# Fitting a nanobody to acylphosphatase

An arginine projects from a helix of the acylphosphatase of Natronosporangium hydrolyticum, beside a strand that mixes nonpolar and charged side chains. This is the surface the nanobody faces.

Target sequence: MGWSQVDIDRVGDLTAHLAVSGHVQGVGFRRWFARAAGALGVTGWVRNEDSGDVTALLSGDPLRVTLLVRMATAGPSKADVMQVVARPTESSPTSSFEVLDG

Starting nanobody: DVQLVESGGGLVQPGGSLRLSCAASGRTFGIYTMGWFRQAPGKEREFVVAISWDGSTKDAVSLEGRFTISRDNAKNTVYLQINSLRPEDTAVYYCASALSLFVRGEIPEDAYDYWGQGTLVTVSS

Predicted starting complex, target first:
Amino acid sequence: MGWSQVDIDRVGDLTAHLAVSGHVQGVGFRRWFARAAGALGVTGWVRNEDSGDVTALLSGDPLRVTLLVRMATAGPSKADVMQVVARPTESSPTSSFEVLDG
Amino acid sequence: DVQLVESGGGLVQPGGSLRLSCAASGRTFGIYTMGWFRQAPGKEREFVVAISWDGSTKDAVSLEGRFTISRDNAKNTVYLQINSLRPEDTAVYYCASALSLFVRGEIPEDAYDYWGQGTLVTVSS
């Protein structure tokens, strides 16, 4: 078994797809979420979907990613979050956190 | 990846109790919600109880509190305590893990990405 230190260090990051349902569009969710992601050092993106959901890609330290998922269960003050689904994914991480226009 | 192995199933008498175990291996156990599901013969698989990584729990209301979940992060293990067993509790019991957290209800079954192979509980009639 030929492990290198670089391979071991990179096994630690988590990339996850997030879907947030409820009254979550038109309430400042994407901007609020991007600020939270930035504060946690999480990269990825957030966008509105035609379905009414907000979706996101989150990448970074597993504990910080899961804290951001927890924050999404509450949302900003005007949101009414009904459900949050997070799933591990193999999507490529971004270099920053971006707000995408749906 | 997360690997999950259930144990502790068997034949029990009505009114008895049973504790099931789910040993987890792989990526960090402490970032997952851990859940128990069951599938009785001829029925759809159904949610039983789950525990998030912060210790909060959610159980299926129809099971009347007879099912209690706990986790031991030092052993990467989740337990299901089943009390007051009834013949209708006969099922294969599955352990599953998800990154999602509770908001207003159960986490949808299709949001659990890793599943064990199941352990059979038979309650004699």

All structures and binding outcomes here are computational estimates, and none has been measured. Numbering is sequential along each chain, not by an antibody scheme. Each round mutates the parent, the best nanobody so far.

## Round 1: S52T+R104D

What follows from a CDR2 threonine and a CDR3 charge reversal?

S52T+R104D is a far poorer predicted binder, with no reliable placement on the target. The parent's R104 forms a salt bridge with target D80 and rests against M82, while its S52 has no steady partner. Aspartate at 104 probably repels D80, though the threonine could contribute.

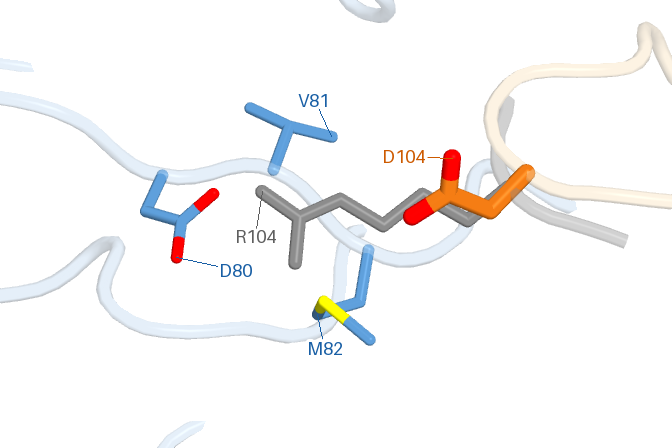
R104D near target D80 and M82, with the old side chain gray, the new one orange and target residues blue. Here and below, any dashes link polar atoms that lie close in one sampled model; the description keeps to bonds found in a majority of the models.

## Round 2: V103Y+P108V

How does CDR3 respond to gaining an aromatic ring and giving up a proline?

The predicted effect of V103Y+P108V is negative. Tyrosine lies against target Q83 and V85, whereas valine met M82, and position 108 loses target V85. The nanobody shifts, gaining contacts through F102 but losing those with target R70 and P88. Extra bulk or altered loop shape could be responsible.

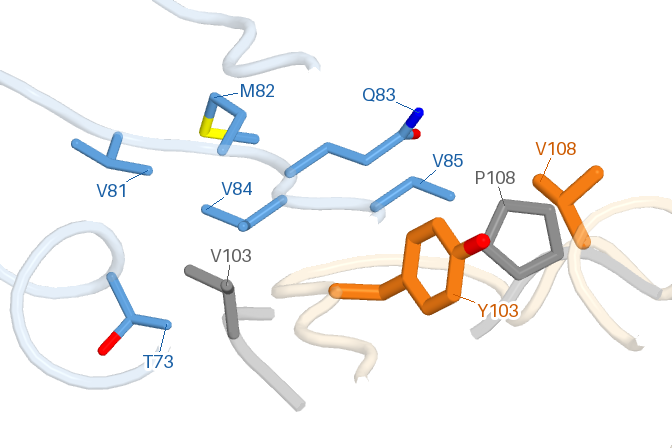
V103Y+P108V beside target M82, Q83 and V85.

## Round 3: R27H+W53N

What happens with smaller side chains in CDR1 and CDR2?

R27H+W53N is a better predicted binder and becomes the parent. Tryptophan only grazed target R70, but asparagine hydrogen-bonds to it. Histidine gives up the old arginine's faint contact with target V11 and L14. The hydrogen bond is a plausible cause, although the mutations come together and the nanobody also shifts.

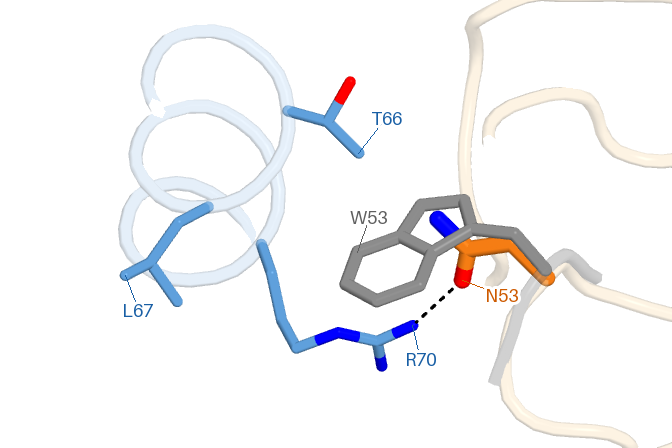
W53N beside target T66, L67 and R70.

## Round 4: N53S+L99S

What do serines do at these CDR2 and CDR3 positions?

By the model, N53S+L99S is far less likely to bind, and no dependable complex emerges. In the parent, L99 nestles among target L14, A86, R87 and P88, and N53 bonds to target R70. Serine probably cannot cover that largely nonpolar patch at 99, and may not reach the arginine from 53.

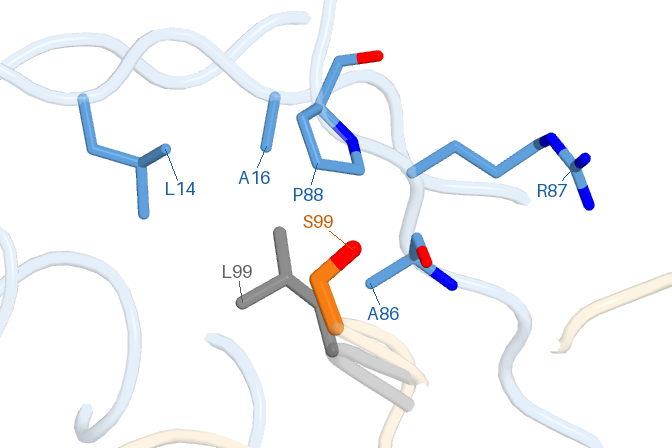
L99S, laid onto the parent's pose, near target L14, A86 and P88.

## Round 5: S52R

How does a positive charge fare in CDR2?

S52R has a strongly negative predicted effect. Serine just brushed target R70, whereas arginine brings a like charge close to it, and the nanobody's N53 loses its hydrogen bond there. Repulsion is the likely explanation, and fresh CDR3 contacts do not compensate.

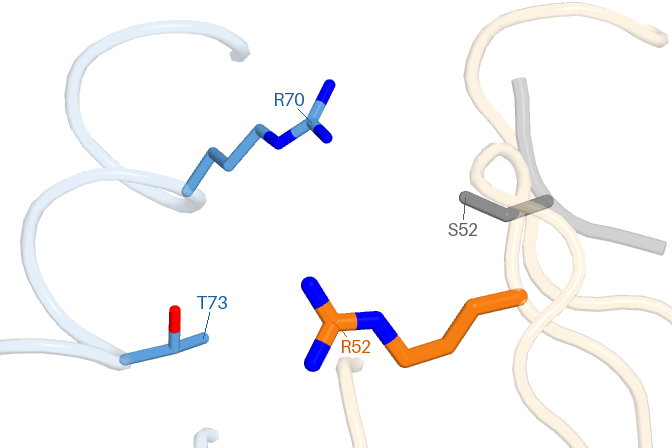
S52R near target R70 and T73.

## Round 6: D54K+R104F

What if CDR2 reverses a charge while CDR3 exchanges one for a ring?

D54K+R104F makes a much poorer predicted binder. The salt bridges from D54 to target R70 and from R104 to target D80 disappear. The nanobody sits differently, with phenylalanine against target T73, Q83 and V84, and lysine skimming D9. The charge pairs may help set the parent's orientation.

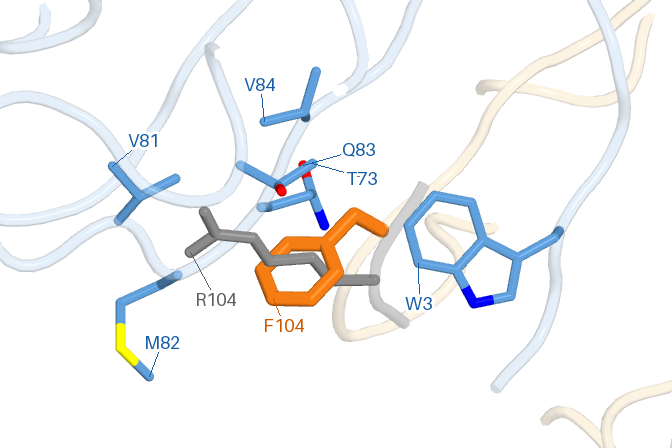
R104F near target T73, Q83 and V84, with the parent laid onto the new pose.

## Round 7: N53D+D113Y

What comes of adding an acid to CDR2 and removing one from CDR3?

The predicted effect of N53D+D113Y is strongly negative. D53 turns a hydrogen bond with target R70 into a salt bridge, but neighboring D54 loses its own. Y113 leans on target P88, and the bridge to target R87 passes from position 113 to the nanobody's D110. These exchanges do not readily explain so large a decline.

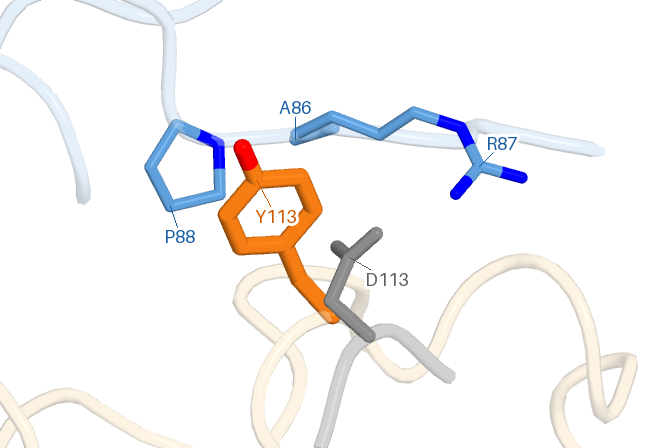
D113Y beside target R87 and P88.

## Round 8: S52D

How does a negative charge fare at position 52?

S52D is more likely to bind, by the model, and is carried forward. Serine's glancing contact becomes a salt bridge with target R70. Alongside S52R, this isolated mutation suggests that complementing the target's charge matters here.

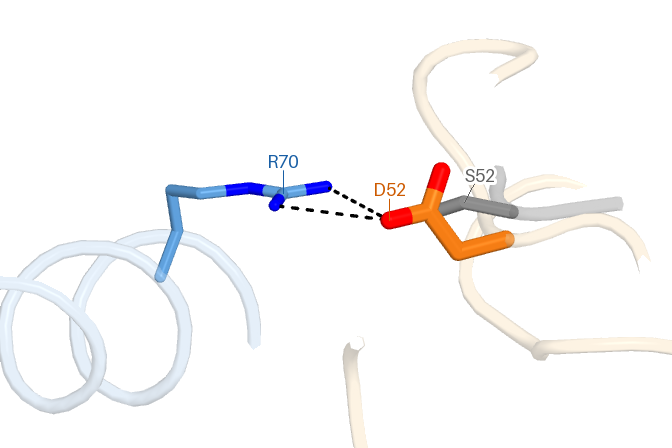
S52D beside target R70.

## Round 9: R104K

Does the choice of basic side chain matter in CDR3?

R104K leaves predicted binding about the same, so the parent keeps arginine. Lysine likewise pairs with target D80 and lies along M82. A positive charge on a long, flexible stem appears sufficient.

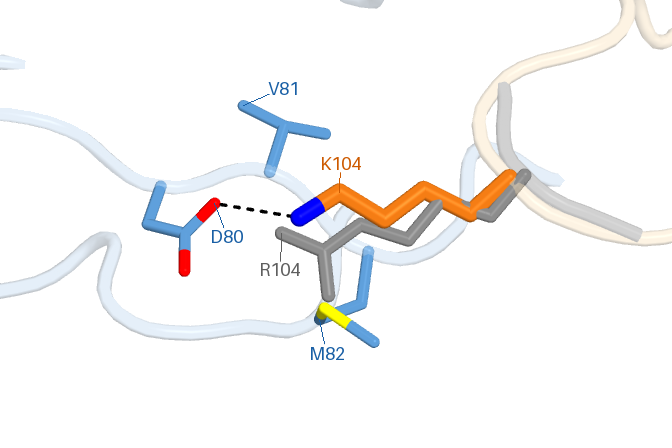
R104K beside target D80 and M82.

## Round 10: L99D

What happens when an acid replaces this CDR3 leucine?

L99D is a far poorer predicted binder, which the model cannot place with confidence. Leucine fitted against target L14, A86, R87 and P88. Despite the nearby arginine, stripping water from a carboxylate in these mostly nonpolar surroundings is probably too costly.

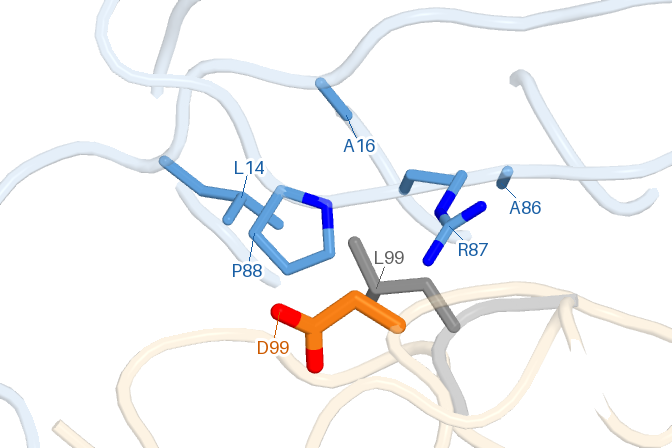
L99D, laid onto the parent's pose, near target L14, A86, R87 and P88.

## Round 11: S100R

What does arginine do one position further along?

With S100R, modelled binding becomes far less likely, and no trustworthy arrangement is found. The parent's serine hydrogen-bonds to the backbone of target A86. Arginine presumably struggles to fit so close to the strand or reproduce that bond.

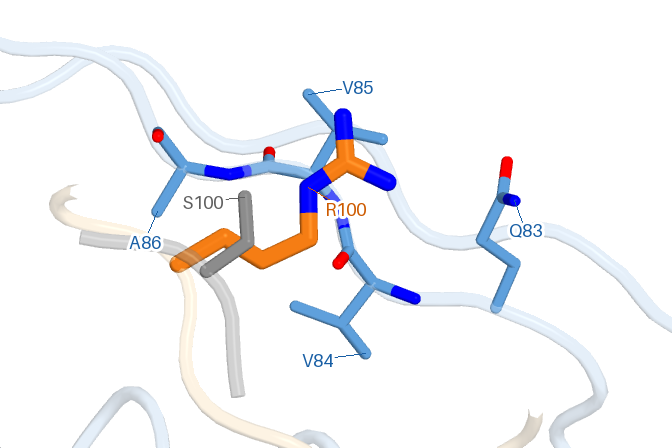
S100R, laid onto the parent's pose, near target V84, V85 and A86.

## Round 12: S100I+D113S

How does CDR3 take a branched nonpolar residue together with the removal of an acid?

S100I+D113S has a large negative predicted effect. Isoleucine meets target V84 and V85 but lacks the hydroxyl that bonded to A86. S113 cannot keep the salt bridge to target R87, and the nanobody's V103 slips off target M82 and V84. This round alone cannot separate the mutations.

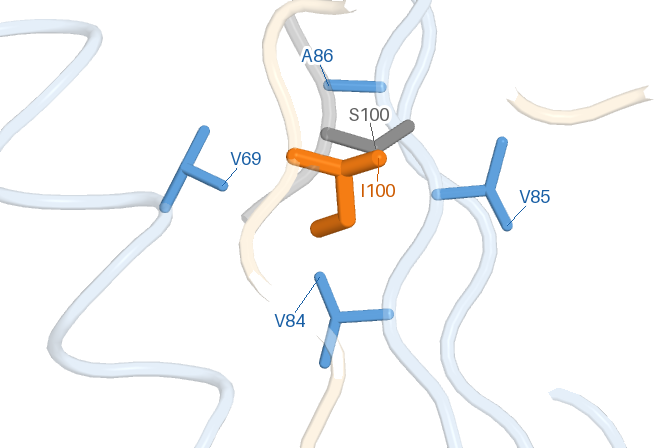
S100I beside target V84, V85 and A86.

## Round 13: A98S+D113S

What if the same acid is removed while position 98 gains a hydroxyl?

A98S+D113S is a better predicted binder and becomes the parent. S98 lightly touches target A86, where alanine had no lasting contact. S113 still rests on target P88, and the nanobody's D110 takes over the bridge to R87. That handover may offset the lost acid, but the gain has no clear cause. Since D113S is tolerated here, S100I looks the likelier culprit in round 12.

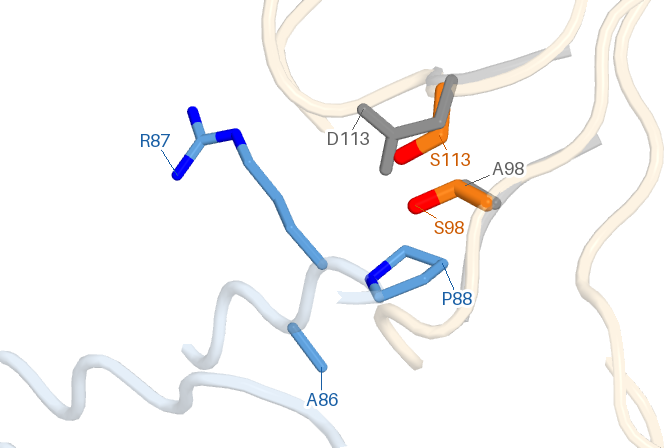
A98S+D113S near target A86, R87 and P88.

## Round 14: L99T+S113Q

What do threonine and glutamine bring to CDR3?

By the model, L99T+S113Q is much less likely to bind. Threonine hydrogen-bonds to the backbone of target A86 but loses leucine's contact with L14. Glutamine reaches target R87 as well as P88, while the nanobody's A111 leaves V85. The new bond may be poor compensation for lost nonpolar packing.

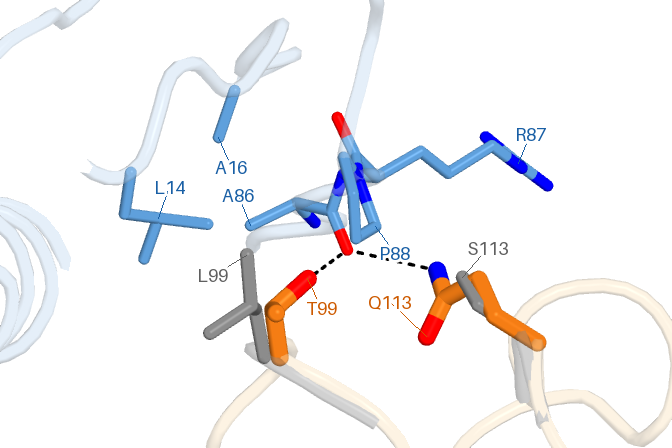
L99T+S113Q near target L14, A86, R87 and P88.

## Round 15: H27R+L99F

What results from restoring the CDR1 arginine and enlarging residue 99?

H27R+L99F is a far poorer predicted binder. Phenylalanine keeps leucine's partners and adds target A16, V65 and T66, yet the nanobody's S113 and Y114 both lose P88. Residue 27 now skims target Q5 and V6 instead of V11. The ring may displace its neighbors, though arginine could share the blame.

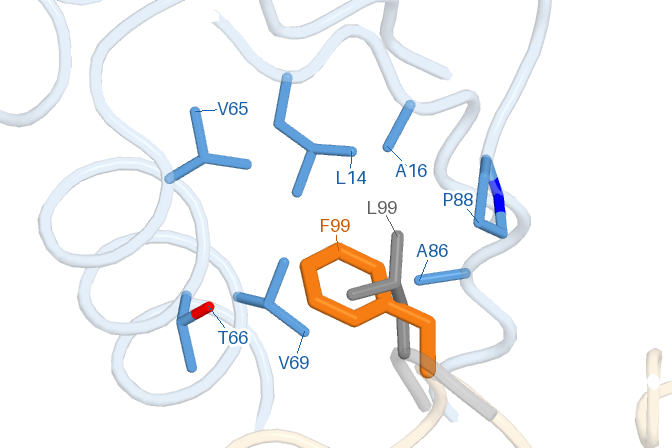
L99F among target L14, A16, V65, T66, A86 and P88.

## Round 16: H27R+N53D

How does that arginine combine with another CDR2 acid?

The predicted effect of H27R+N53D is negative. R27 settles against target V11, which histidine only grazed, and D53 forms a salt bridge with target R70 in place of a hydrogen bond. These contacts do not explain the decline, although consecutive aspartates at 52, 53 and 54 might repel one another.

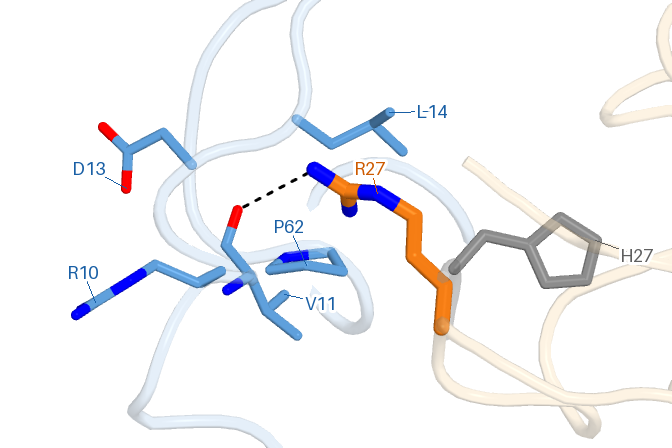
H27R near target R10, V11 and L14.

## Round 17: S113P+Y114D

What do proline and aspartate do at the end of CDR3?

S113P+Y114D is less likely to bind, by the model. Proline touches target P88 as serine did, but aspartate loses tyrosine's contact with it. Aromatic rings pack well against proline, so that loss may matter, as may a stiffer backbone at 113.

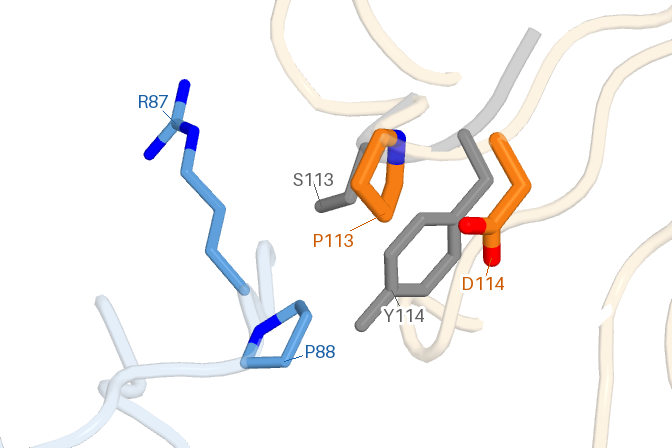
S113P+Y114D beside target R87 and P88.

## The resulting nanobody

The best design, from round 13, carries R27H+S52D+W53N+A98S+D113S and is a far better predicted binder than the start, with a confidently modelled interface.

Final sequence: DVQLVESGGGLVQPGGSLRLSCAASGHTFGIYTMGWFRQAPGKEREFVVAIDNDGSTKDAVSLEGRFTISRDNAKNTVYLQINSLRPEDTAVYYCASSLSLFVRGEIPEDAYSYWGQGTLVTVSS

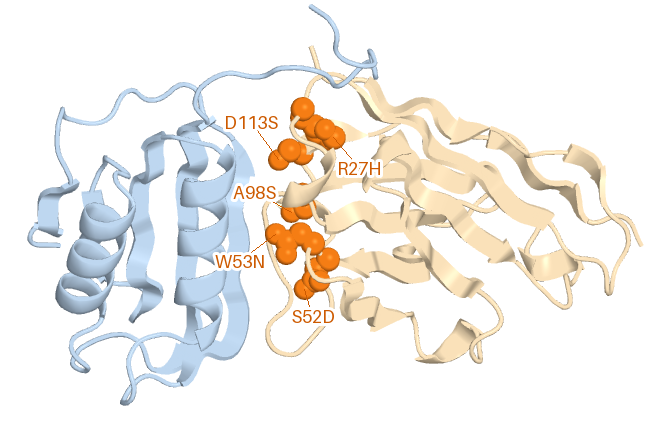
The final complex, with the target pale blue, the nanobody pale orange and side chains that differ from the start as orange spheres.

## What this target wants

Around target R70, the predictions favor a CDR2 with acids at 52 and 54 flanking a neutral asparagine at 53. Designs with a positive charge at 52 or 54, or an acid at 53, fare worse, though only S52R is tested alone.

In CDR3, they favor leucine at 99 against target L14, A86 and P88, and a small hydrogen-bonding serine at 100 for the target backbone. Position 104 suits arginine or lysine opposite target D80. The nanobody's L101 and V103 supply nonpolar packing across helix and strand, its D110 pairs with target R87, and its Y114 covers P88.

The predictions discourage an acid at 99 and bulk at 100. Paired mutations also count, less certainly, against polar or aromatic residues at 99, tyrosine at 103, and removing the positive charge at 104 or the ring at 114.